# Designing a minibinder for a Nocardia DUF4440 domain-containing protein

The target is a DUF4440 domain-containing protein from Nocardia: MNALNDFQARADRDEIEIRGQIDKLVEALGAKDLEAIRQVYTTDVVSFDIEPPLQHAGIAAKLENWARVFRFFETVTYEIRDLTFTVGGDVAFGHAFARLRGTLPSGVTPHGMWVRVTYGMRKIDGAWLIAHDQVSVPLDILSGKGMVELEP

The starting binder is: MYRFLDEEEFSKVSEIADEILKEIEEEAEGKDIEEVAELMVESLREAGEEYGFDEEEVEEAIDDIKVIAEKSNDFDFLLDRFLYLLLYLLRR

Modelled complex:
Amino acid sequence: MNALNDFQARADRDEIEIRGQIDKLVEALGAKDLEAIRQVYTTDVVSFDIEPPLQHAGIAAKLENWARVFRFFETVTYEIRDLTFTVGGDVAFGHAFARLRGTLPSGVTPHGMWVRVTYGMRKIDGAWLIAHDQVSVPLDILSGKGMVELEP
Amino acid sequence: MYRFLDEEEFSKVSEIADEILKEIEEEAEGKDIEEVAELMVESLREAGEEYGFDEEEVEEAIDDIKVIAEKSNDFDFLLDRFLYLLLYLLRR
Repeated sequence: MNALNDFQARADRDEIEIRGQIDKLVEALGAKDLEAIRQVYTTDVVSFDIEPPLQHAGIAAKLENWARVFRFFETVTYEIRDLTFTVGGDVAFGHAFARLRGTLPSGVTPHGMWVRVTYGMRKIDGAWLIAHDQVSVPLDILSGKGMVELEP
Repeated sequence: MYRFLDEEEFSKVSEIADEILKEIEEEAEGKDIEEVAELMVESLREAGEEYGFDEEEVEEAIDDIKVIAEKSNDFDFLLDRFLYLLLYLLRR
């Protein structure tokens, strides 16, 4: 029987849906739409940002963090490269490189840094949601400095 | 050591950083990366006096700027690093 083919066909459809959720996140960030951002995350998301604190636990903390970014920039773009997912049942994980850019009120547009992104996805009530994400740059252990100049 | 800013503090820090960064970008027109780094060095010292930055931390930031300018011609990276250093100092 074709159980393996059915499993792969489901995984392929799931990956399309997961990529669609990431596209929605990118669009929501560019629109500064906190409600749309909220809808792509689980309520109990755990997020590891590049800056302190050690974690953001729960969607309220995650949205407060994005709200601060939106107050800093007049406009925002979020670029993702090399997005890859592995799907197994109702769980998936993925990774990418991402860069946040924005225009400051003065008109200055910082270049932005490329970060590594890891996503943990869960399918809950038929919807694929981000249950965990993390962003990072490599740390130069000898100097203690983050390597913010690297590009994919 | 890290200090969480409330909304008003965050807004003020953001405005100060934006104003300083704009000033650097305008004065940098037509200058090479070492000349821009010297503008940034001067700006960090002036901001340190105005906003009360720790002197040792200001000198560390200045050293970082100088090292980048010696080893790179990447103006975008230099400007971004300056912004990050400035935000770090203003949040203290």

All structures and binding outcomes here are computer predictions, and none has been measured.

1. The binder's D80, in its fourth helix, rests against the target's P110 and H111 and hydrogen-bonds to the backbone of H111 and G112. A colleague thinks D80Q will bind more poorly than the incumbent, the best design so far. Does the prediction agree? Yes, it does. Glutamine keeps the bond to G112 but loses the hold on P110 and H111, and new contacts made by the binder's F77 and R81 do not compensate. A short, charged side chain probably suits this loop's backbone better. The starting design stays.

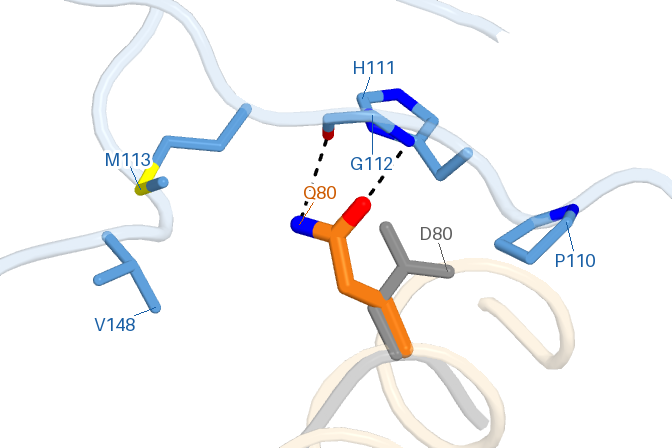
D80Q beside the target's P110, H111, G112, M113 and V148, with the old side chain gray, the new one orange and target residues blue. Only one of the repeated predictions is pictured each time, with dashes for its possible hydrogen bonds; the text goes by what most predictions agree on, which may be fewer bonds.

2. E7, in the binder's first helix, lies against the target's R71. Does E7D reduce the predicted affinity? No, it raises it. Aspartate forms salt bridges with both R68 and R71, and the binder's Y84 gains contact with the target's V148. The charge is unchanged, so the shorter side chain likely places it better between the arginines. This variant becomes the incumbent.

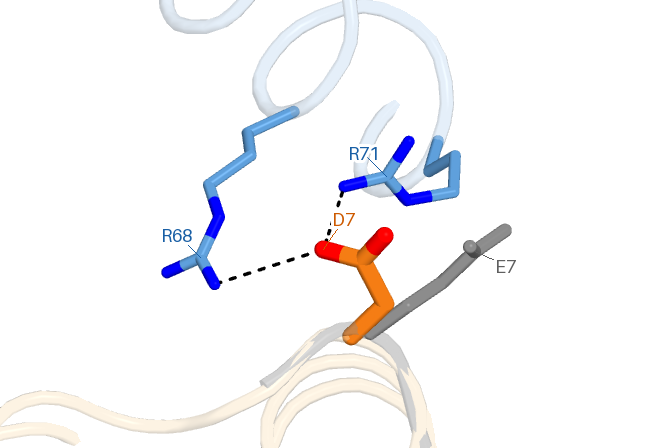
E7D with the target's R68 and R71.

3. With D7 in place, the binder's D80 still grips the target loop from P110 to G112. Might D80Q be expected to bind more poorly in this setting? Yes, much poorer binding is expected. Glutamine bonds to the backbone of G112 and M113, but gives up the H111 bond and the P110 contact. The binder's K22 and Y84 also lose the target's V108 and V148, respectively. Bonding farther along the loop seems a poor substitute, and D80 stays.

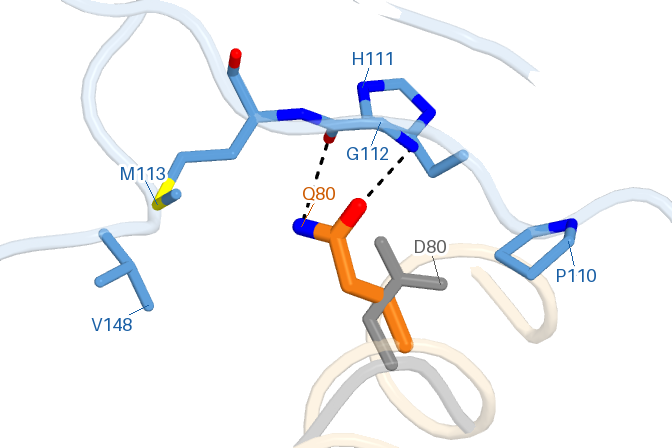
D80Q with the target's P110, H111, G112, M113 and V148.

4. F77, in the binder's fourth helix, touches the target's E149. What is the predicted binding consequence of F77W? Negligible. Tryptophan keeps E149 and reaches V148 as well. There appears to be room for a larger ring but little reward for it, so F77 is retained.

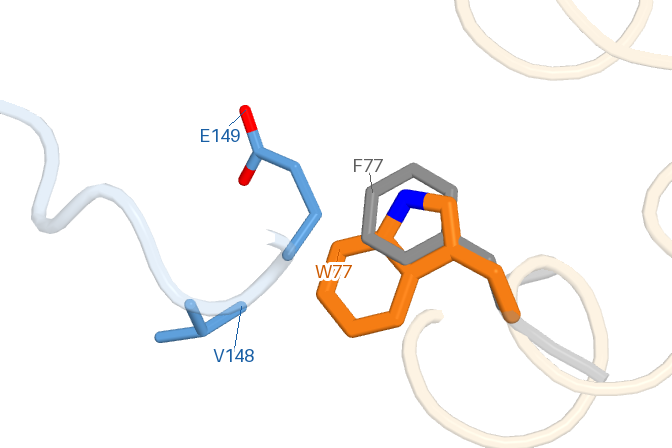
F77W with the target's V148 and E149.

5. L21, in the binder's first helix, sits against the target's V108. Is predicted binding improved by L21Y? It appears not; it worsens sharply. The variant has no reliable docked arrangement, so its contacts cannot be read. A bulky ring with a hydroxyl may fit badly where leucine meets a small nonpolar side chain. The incumbent stands.

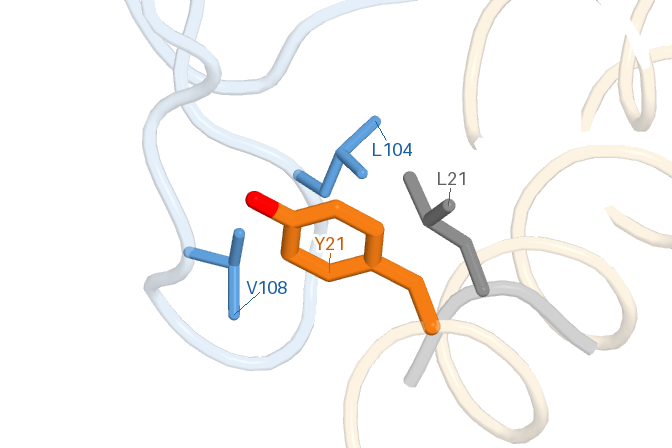
L21Y with the target's L104 and V108.

6. L79, in the binder's fourth helix, only grazes the target's V108. Is L79F a change one would regret ordering, going by predicted binding? Not really; binding is about the same. Phenylalanine makes no consistent contact with the target, suggesting that this position adds little directly. The change is not kept.

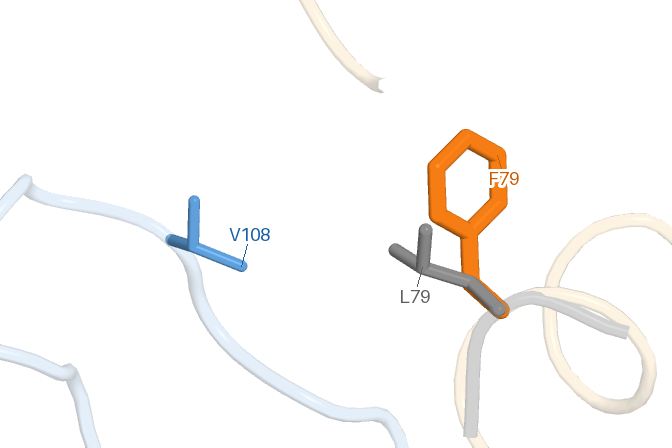
L79F with the target's V108.

7. L87, farther along that helix, nestles against the target's F72. Is a colleague correct to expect poorer binding from L87Y? Yes, and by a wide predicted margin. No dependable binding geometry emerges. The binder's F10, S14 and L83 also surround F72, so tyrosine may crowd an already occupied space. L87 remains.

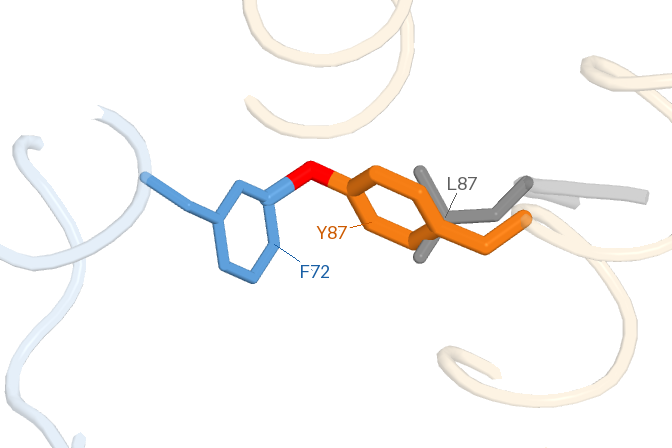
L87Y with the target's F72.

8. The binder's D80 hydrogen-bonds to the backbone of the target's H111 and G112. Does D80W reduce the computed affinity? Yes, greatly. The variant cannot be placed on the target with confidence. Tryptophan has no side-chain acceptor for backbone NH groups and is much larger, and either difference could be responsible. The change is dropped.

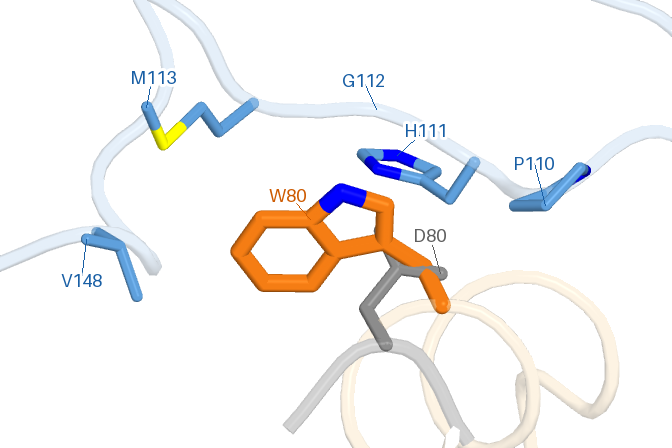
D80W with the target's P110, H111, G112, M113 and V148.

9. D80 also fits snugly against the target's P110 and H111. Might D80I be expected to bind more poorly? Yes, far more poorly, and its position on the target is uncertain. Isoleucine is smaller than tryptophan but cannot hydrogen-bond through its side chain. Together with the glutamine results, this suggests that the loop needs a polar group at aspartate's reach. D80 is kept.

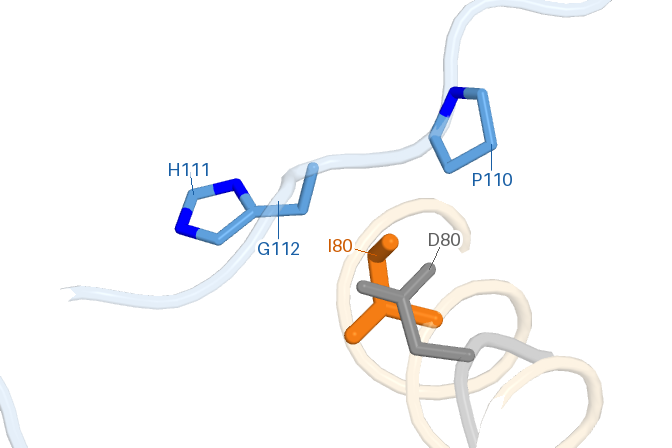
D80I with the target's P110, H111 and G112.

10. The binder's L79 has just its glancing contact with the target's V108. What verdict describes the predicted effect of L79I on binding? Decline. Isoleucine has no lasting target contact, and the binder's Y84 loses the target's V148. Phenylalanine also lacked contact here and cost nothing, so the cause may be internal: isoleucine branches close to the backbone and could disturb the helix or its packing. The incumbent holds.

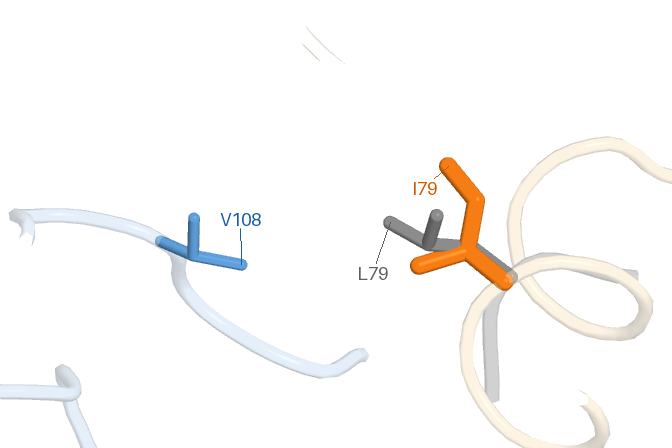
L79I with the target's V108.

11. L5, in the binder's opening loop, makes a backbone hydrogen bond to the target's R68. Does L5F improve modelled binding? It appears not; binding is much worse, with no trustworthy placement on the target. Phenylalanine has the same backbone, so the known contact does not explain the loss. L5 stays.

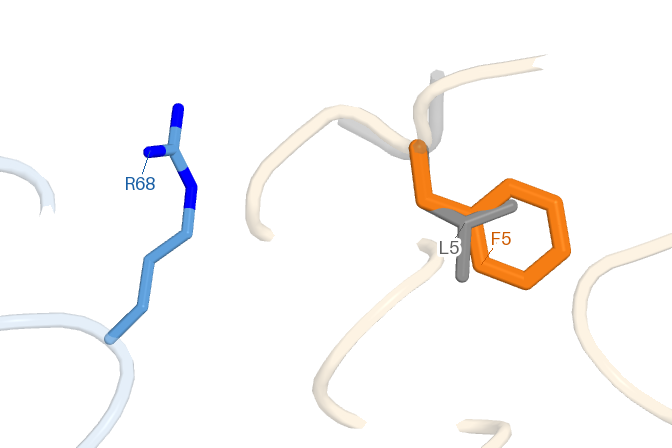
L5F with the target's R68.

12. K22, in the binder's first helix, lies along the target's S106 and V108. Would K22E be a regrettable order? Probably; predicted binding falls steeply, and no convincing complex results. Glutamate offers less hydrocarbon for packing and puts a negative charge between the binder's own D18 and E25, which might unsettle the helix. The change is discarded.

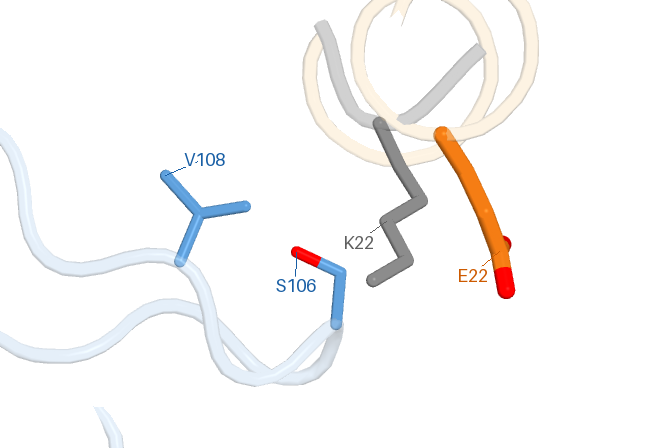
K22E with the target's S106 and V108.

13. F10, in the binder's first helix, presses on the target's R68 and F72. Is it true, as a colleague suspects, that F10R binds more poorly than the incumbent? Yes, it is predicted to be far weaker, and how it would dock is unclear. The change removes a ring from beside F72 and brings positive charge toward R68, both plausible penalties. F10 is retained.

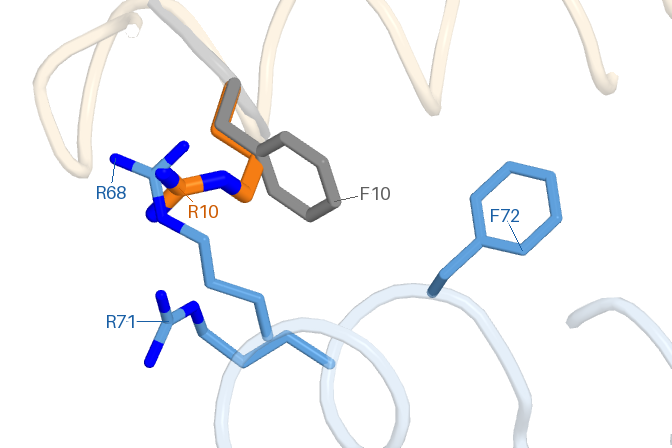
F10R laid onto the incumbent's pose, with the target's R68, R71 and F72.

14. S11, in the same helix, scarcely reaches the target's R71. Does S11D reduce the predicted affinity? No, it raises it substantially. Aspartate lies against R71 and forms a salt bridge with it, while the binder's D7 now packs against that arginine too. Two acids one helical turn apart likely hold R71 more securely than one. This variant, carrying both E7D and S11D, becomes the incumbent.

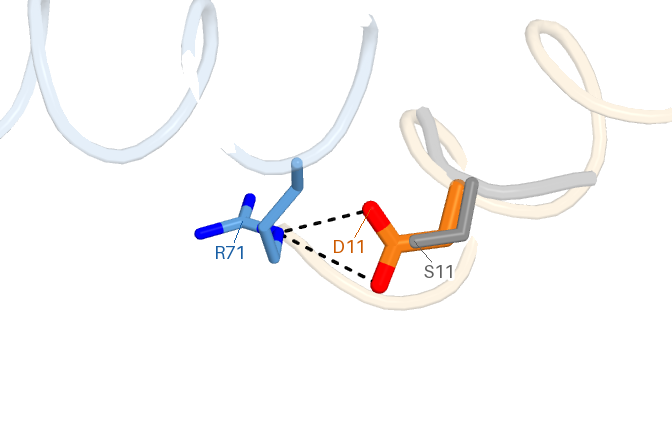
S11D with the target's R71.

15. In the new incumbent, D80 retains its contacts with the target's P110, H111 and G112. Might D80Q be expected to weaken binding here? Yes, by a large amount. Glutamine touches H111 and G112 and bonds to the G112 backbone, but again lacks the H111 bond and the P110 contact. A new salt bridge from the binder's R81 to the target's E149 does not rescue it. The stronger arginine contacts apparently cannot replace the grip on this loop, and D80 stays.

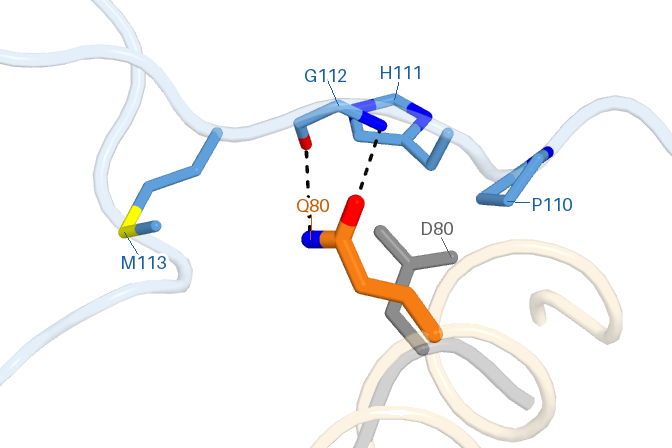
D80Q with the target's P110, H111, G112 and M113.

The best design overall carries E7D and S11D. It is predicted to bind far better than the starting binder, with a confidently modelled interface: MYRFLDDEEFDKVSEIADEILKEIEEEAEGKDIEEVAELMVESLREAGEEYGFDEEEVEEAIDDIKVIAEKSNDFDFLLDRFLYLLLYLLRR

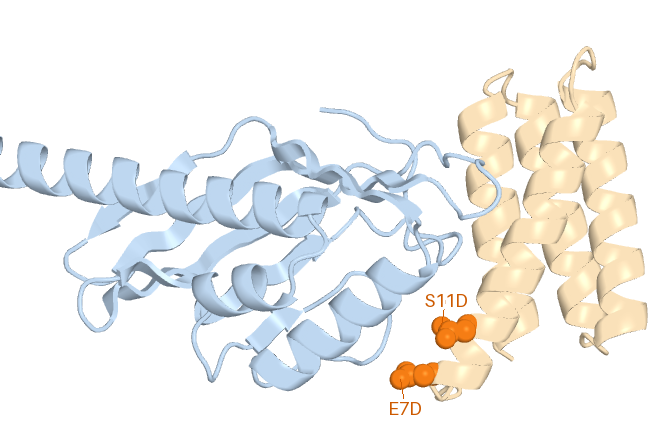
The final complex, with the target pale blue, the binder pale orange and the side chains that differ from the start shown as orange spheres.

The predictions favor a binder that meets the target's R68 and R71 with aspartates at positions 7 and 11, and covers the neighboring F72 with nonpolar side chains such as F10, L83 and L87. They also favor aspartate at binder position 80, bonded to the backbone of the target's H111 and G112; glutamine, isoleucine and tryptophan all fare worse. Along the target loop from L104 to V108, the binder's L21 and K22 are worth keeping, as is L5 near the target's R68. The binder's D18 hydrogen-bonds to the target's S106, and its D64 and R91 pair with K145 and E51, though these positions are untested.

The predictions argue against aromatic replacements for the binder's leucines at 5, 21 and 87, arginine at 10, glutamate at 22 and isoleucine at 79. Larger side chains at 77 and 79 are tolerated without benefit. The computed gains come from short acidic side chains placed beside the target's arginines.